Designing a minibinder for a DZANK-type protein

The target is a DZANK-type domain-containing protein from Chloroflexota, possibly just one domain of it. Its binding site spans helices, strands and loops, mixing hydrophobic and charged side chains.

Target sequence: MQTCSRCNAQAQDYESECPRCHASLAEFSATAVALRRLQTNARVANVRVVAEANACPACQQVAGTYAKDQAPHLPVPGCSCPNGCCCFYEPMLTEIYP

Starting binder, 83 residues: QSSSEILKREILAELRKQFPNESELTIRKFYAQMIMFFMDGEEGYLLQGVEFKSGAQERAFRRLMRRLKRRYRRRYGSKFFHQ

Backbone model:
């Protein structure tokens, strides 16, 4: 399941455009926007893709820790979960100095 | 223990305390969203897959988020937030 960041409409994993405003979901889905913000934030070195314990095999294989510029896009290709991909990005911060 | 590990442990503990009946997956989603909020100065940006069960839950989450943001800005200063 994808959420359009421009109008909050829901889209299926296979849809390339928001069904309401036609924005590119590769660029403007909630997860796409989140990843881009993590990639441009100097305090983030790595991103963790988090999957549910009962996620489909594709999601389980993708789950893990990545350098921020190497994290896979969501939704996970080939996801067979009944409600679509539910993976999300967890930021991993660099050391915080006073 | 690094400051980032301490911060994560503290936030997760606060989230578990505030939302004791939520799954660990939901708590992880809330944590991720909270860190995104801390790094982004805009409070209205889209939630990454977070779905609140009620308006009361959303208000409780946002109140906790603002309280923790204030705590960590005070502790770590402006370097904590990307501009």
């Amino acid at each position: 399941m994808q959420t359009c960041s421009r109008c909050n409409a829901q889209a299926q994993d296979y849809e390339s455009e928001c069904p309401r405003c036609h924005a590119s979901l590769a660029e403007f889905s909630a997860t796409a926007v989140a990843l881009r913000r993590l990639q441009t934030n100097a305090r983030v070195a790595n991103v963790r893709v988090v999957a549910e314990a009962n996620a489909c095999p594709a999601c389980q294989q993708v789950a893990g820790t990545y350098a921020k510029d190497q994290a896979p896009h969501l939704p996970v290709p080939g996801c067979s979960c009944p409600n679509g991909c539910c993976c999300f990005y967890e930021p991993m911060l660099t050391e915080i100095y006073p | 223990q690094s400051s980032s590990e301490i911060l994560k442990r503290e936030i997760l503990a606060e989230l578990r305390k505030q939302f004791p009946n939520e799954s660990e997956l939901t708590i992880r989603k809330f944590y991720a969203q909270m860190i995104m909020f801390f790094m982004d100065g805009e409070e209205g940006y889209l939630l990454q897959g977070v779905e609140f069960k009620s308006g009361a839950q959303e208000r409780a989450f946002r109140r906790l988020m603002r309280r923790l943001k204030r705590r960590y800005r005070r502790r770590y200063g402006s370097k904590f937030f990307h501009q």

Each variant is made from the current lead, initially the starting binder, and compared with it. All structures and outcomes here are computed, not measured.

What does L7M do in the binder's first helix?

Prediction: Binding is expected to stay about the same. Leu7 rests against the target's Ile96, whereas methionine only grazes Ile96 and Leu93. Leucine stays.

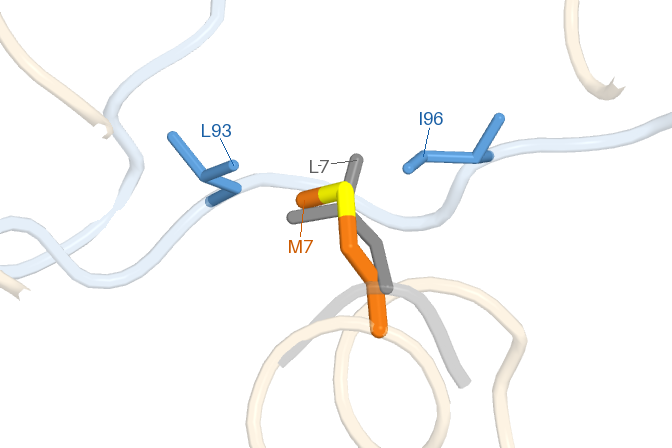
L7M is shown with the old side chain gray, the new one orange and target Leu93 and Ile96 blue. Only one of the repeated predictions is pictured each time, with dashes for its possible hydrogen bonds; the text follows the consensus of the predictions, so the two can differ.

How does I35Y fare in the second helix?

Prediction: This variant is predicted to bind worse. Tyrosine keeps Ile35's contacts with target Pro91 and Leu93 and adds Val44, but binder Ala32 loses target Phe88, and a backbone hydrogen bond to target Arg43 disappears. The larger ring may disturb the surrounding fit.

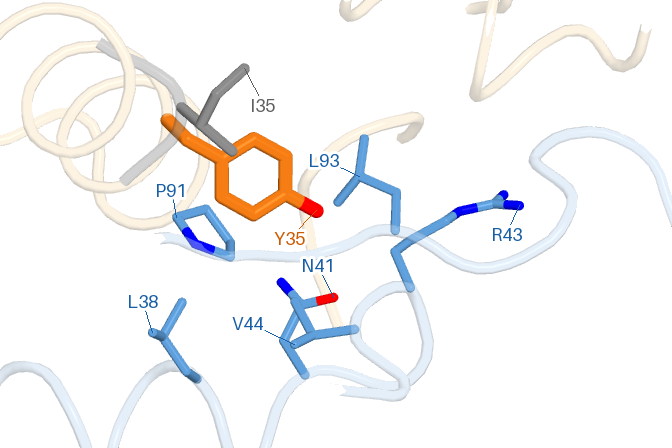
I35Y is shown with target Leu38, Asn41, Arg43, Val44, Pro91 and Leu93.

What about D40F, further along that helix?

Prediction: The substitution is predicted to stabilize the complex greatly. Asp40's salt bridge with target Arg37 gives way to a ring lying against Arg37, Leu38 and Asn41. Covering this partly nonpolar patch is probably worth more than the charge pair. This variant becomes the current lead.

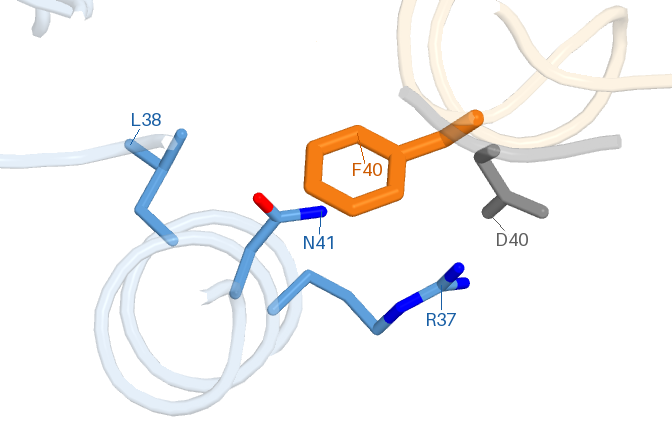
D40F is shown with target Arg37, Leu38 and Asn41.

Does S2N matter in the binder's opening loop?

Prediction: Little change is expected. Ser2 hydrogen-bonds to target Glu95, while asparagine simply touches it, and binder Ser3 also loses a hydrogen bond there. These bonds appear dispensable, and the lead stands.

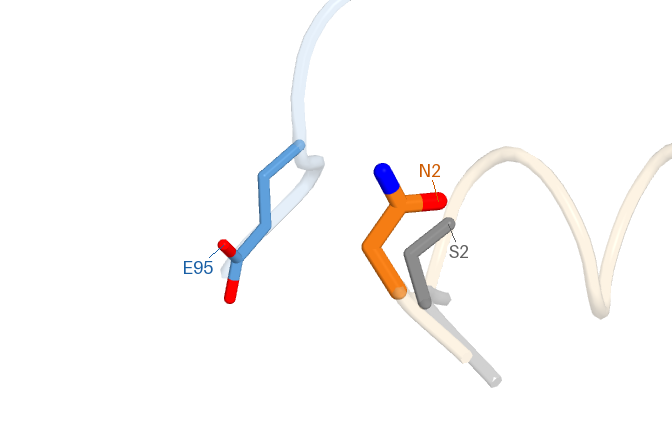
S2N is shown beside target Glu95.

What follows from M39R in the second helix?

Prediction: It is predicted to destabilize the complex severely. Met39 nestles against target Asn41, Val44 and Leu93. Arginine hydrogen-bonds to the backbone of target Arg43 but brings like charges together, and the binder shifts. Repulsion and poorer hydrophobic packing are likely causes.

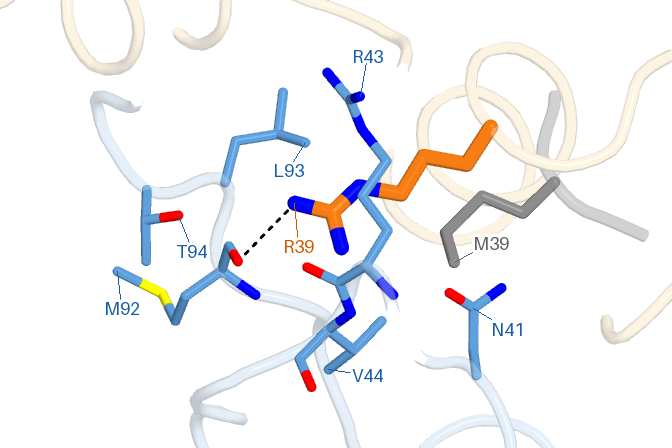
M39R is shown among target Asn41, Arg43, Val44 and Leu93.

How does S3N affect the first helix?

Prediction: Modelled binding holds steady. Ser3's hydrogen bonds to target Glu95 are exchanged for contact with Ile96, which may compensate. Serine is retained.

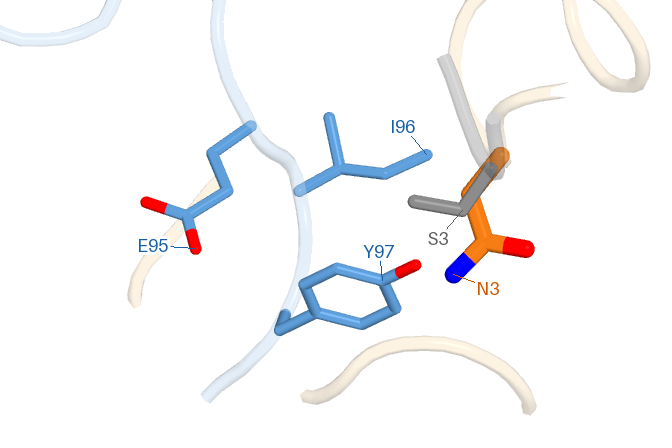
S3N is shown with target Glu95, Ile96 and Tyr97.

What happens with L47V in the third helix?

Prediction: The variant is predicted to bind far worse. Leu47 lies against Ala30, Val33 and Ala34 on a target helix, while valine makes no lasting contact. Though also hydrophobic, it seems too short to reach them.

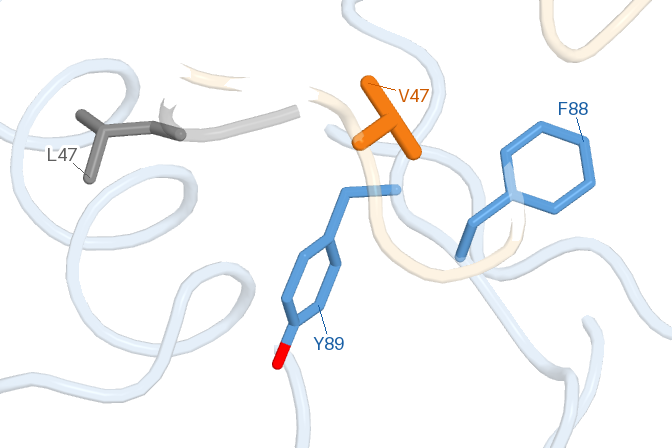
L47V is shown with target Phe88 and Tyr89, the old binder overlaid on the new pose.

What do S2K and S3V do together?

Prediction: The pair is predicted to destabilize the complex sharply. Both serines' hydrogen bonds to target Glu95 vanish; Lys2 finds no stable partner, and Val3 touches target Ile96. The binder moves, and its Leu47 loses target Ala30 and Val33. That displacement may explain the result, but neither substitution can be singled out.

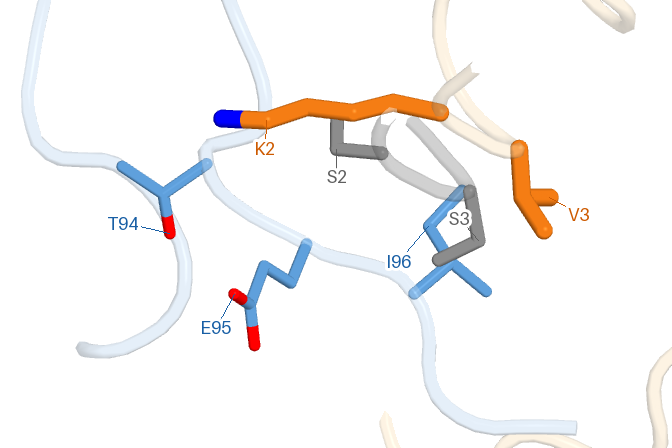
S2K and S3V are shown with target Thr94, Glu95 and Ile96.

Does Q48M make a difference in the third helix?

Prediction: Computed binding is essentially unchanged. Gln48's hydrogen bond to the backbone of target Tyr89 is replaced by packing against Phe88, apparently an even trade. The lead keeps glutamine.

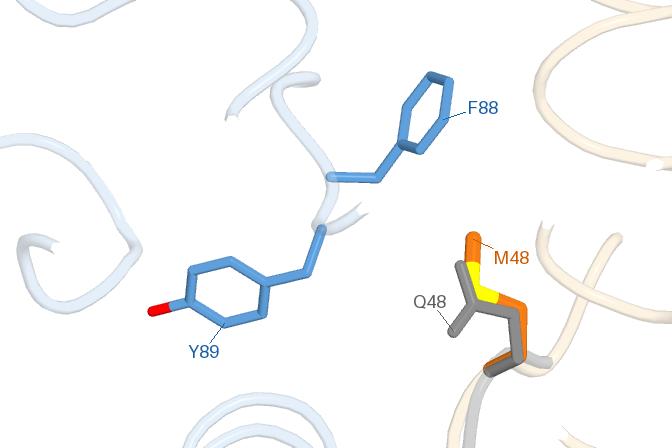
Q48M is shown with target Phe88 and Tyr89.

How does L47E compare with the current lead?

Prediction: It is predicted to bind much worse. Glutamate forms a salt bridge with target Arg37 but gives up leucine's hydrophobic contacts, and binder Ser3 loses its bonds to target Glu95. As with valine, leaving the target's Ala30, Val33 and Ala34 appears costly.

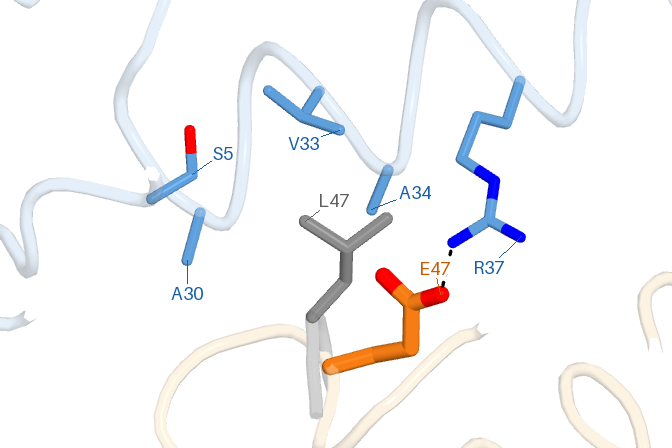
L47E is shown with target Ser5, Ala30, Val33, Ala34 and Arg37.

What is the effect of L25V in the second helix?

Prediction: The complex is expected to be about as stable. Leu25 touches target Glu52 and Phe88, while the shorter valine keeps only Glu52. Binder Met39 meanwhile trades target Asn41 for Pro91. The substitution is not kept.

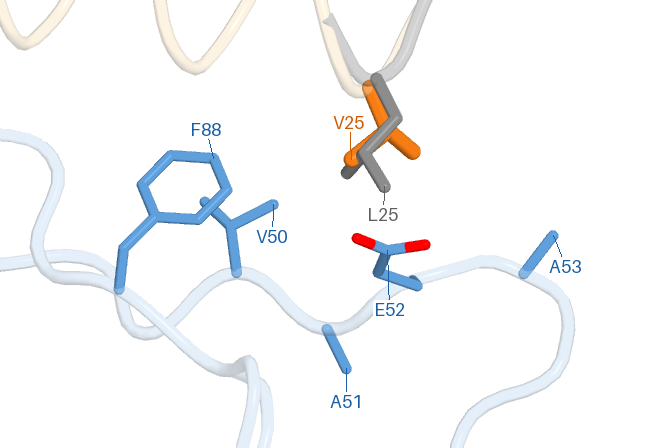
L25V is shown with target Val50, Ala51, Glu52 and Phe88.

And K29R, a helical turn away?

Prediction: Predicted binding remains level. Arginine preserves Lys29's contact with target Phe88, adding a salt bridge to Glu52 and a hydrogen bond to the Cys86 backbone. The cost of shedding water from these polar groups may cancel the gain. Lysine stays.

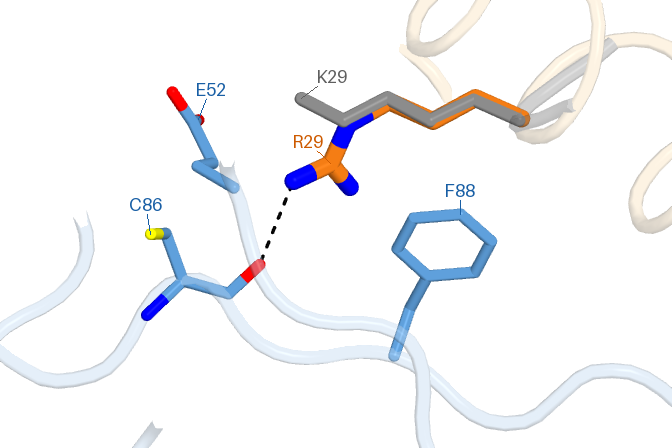
K29R is shown with target Glu52, Cys86 and Phe88.

What comes of combining L25F and Q33A in that helix?

Prediction: Together they are predicted to stabilize the complex. Phe25 keeps leucine's contacts with target Glu52 and Phe88 and extends to Val50, Ala51 and Cys86. Binder position 33 has no consistent target contact before or after. The ring's broader coverage is a plausible cause, though it is not tested alone. Both substitutions enter the current lead.

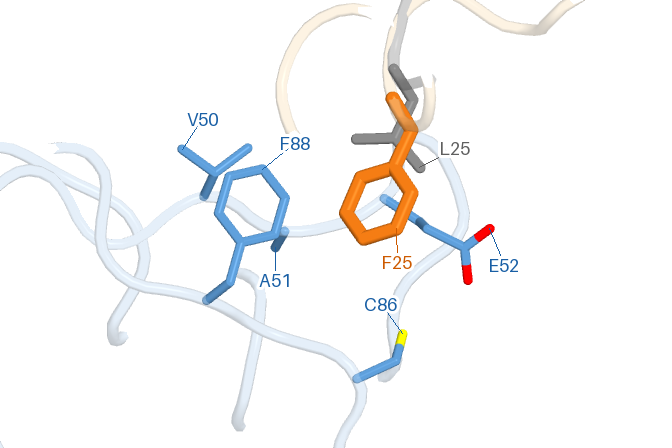
L25F is shown with target Val50, Ala51, Glu52, Cys86 and Phe88.

What does the charge reversal K8E do in the first helix?

Prediction: No appreciable change is expected. Lys8 pairs with target Glu90 while sitting near the positive Arg48; glutamate pairs with Arg48 while sitting near Glu90. Either charge thus meets both attraction and repulsion, and the lead is unchanged.

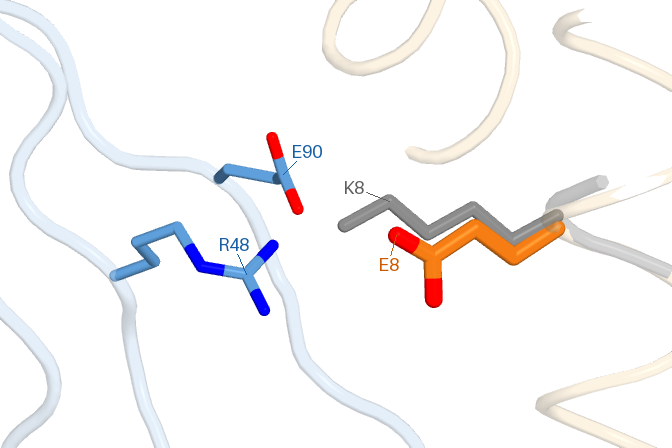
K8E is shown with target Arg48 and Glu90.

How does S3M fare alongside M36S in the second helix?

Prediction: This variant is predicted to bind far worse. Met3 touches target Ile96 but lacks serine's hydrogen bonds. Met36 fits against target Ala34, Leu38 and Pro91, whereas Ser36 merely brushes Pro91. Lost hydrophobic packing is a reasonable explanation, although the two effects are not separated.

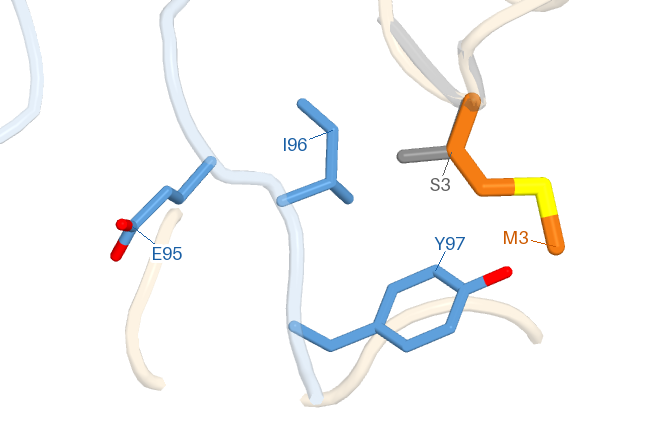
S3M is shown with target Glu95, Ile96 and Tyr97.

What about M36I with Q48M?

Prediction: These are predicted to destabilize the complex greatly. Ile36 keeps target Leu38 and Pro91, but both it and binder Leu47 lose Ala34. Met48 only skims target Tyr89, without glutamine's hydrogen bond. Since Q48M is neutral in an earlier lead, suspicion falls on the branched isoleucine, without proof.

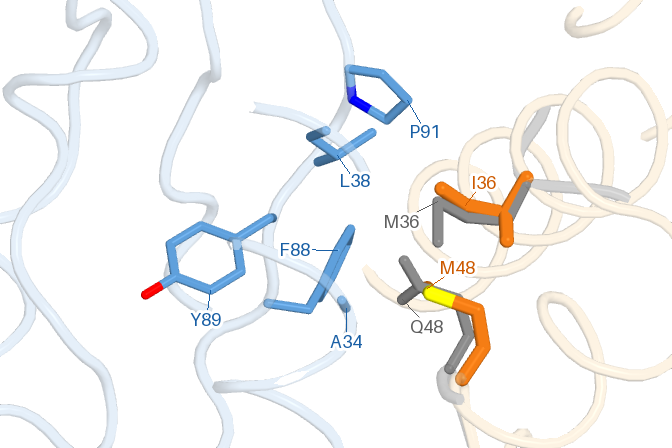
M36I and Q48M are shown with target Ala34, Leu38, Phe88, Tyr89 and Pro91.

How does the third helix respond to E43L?

Prediction: Modelled affinity is much the same. Binder Glu43 forms a salt bridge with target Arg37, which leucine hardly reaches. The bridge seems to contribute little, and glutamate remains.

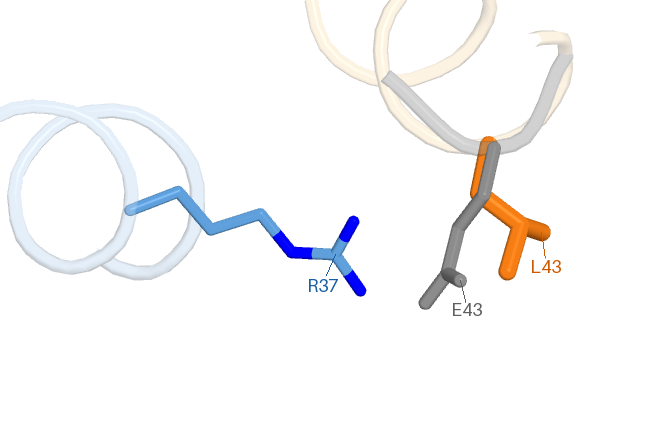
E43L is shown beside target Arg37.

What does L7M do in the current lead?

Prediction: Here it is predicted to bind better, and it is kept. Methionine rests on target Ile96 as leucine does, while binder Ser3 gains a hydrogen bond to the backbone of target Tyr97. That may help, but the contacts do not fully explain why the same substitution is neutral in the starting binder.

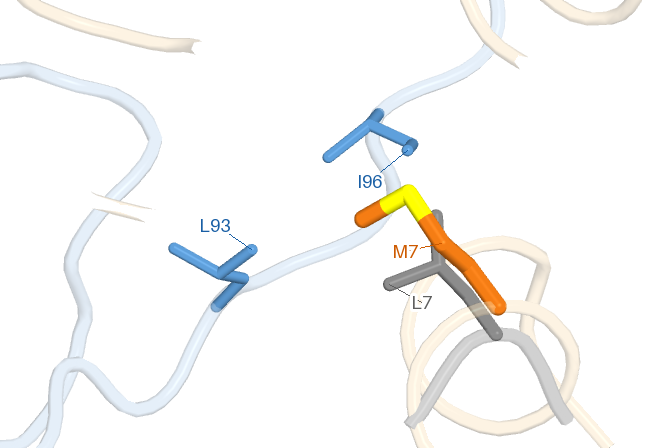
L7M is shown with target Leu93 and Ile96.

The best variant overall carries L7M, L25F, Q33A and D40F. It is predicted to bind far better than the starting binder, with a confidently modelled interface.

Final sequence: QSSSEIMKREILAELRKQFPNESEFTIRKFYAAMIMFFMFGEEGYLLQGVEFKSGAQERAFRRLMRRLKRRYRRRYGSKFFHQ

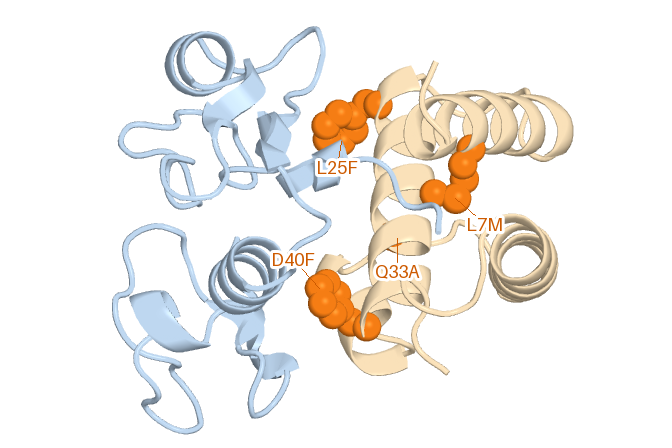
The final complex has the target in pale blue, the binder in pale orange and the substituted side chains as orange spheres.

What does this target want from a binder?

The predictions favor broad hydrophobic contact from the binder's second and third helices. Phenylalanine suits position 40, against target Arg37 and Asn41, and probably position 25, near target Val50 and Phe88, where it is tested only with Q33A. Binder Ile35 and Met39 cover the surface around target Pro91, while Leu47 and apparently Met36 supply the nonpolar reach needed around target Ala34. In the final setting, methionine is preferred at position 7, beside target Ile96.

They disfavor a bulky tyrosine at binder position 35, arginine at 39, and a shorter or charged side chain at 47. The paired changes that replace Met36, or both Ser2 and Ser3, also fare badly. Individual salt bridges and hydrogen bonds are often exchangeable, so the predictions favor preserving the hydrophobic fit over adding polar contacts.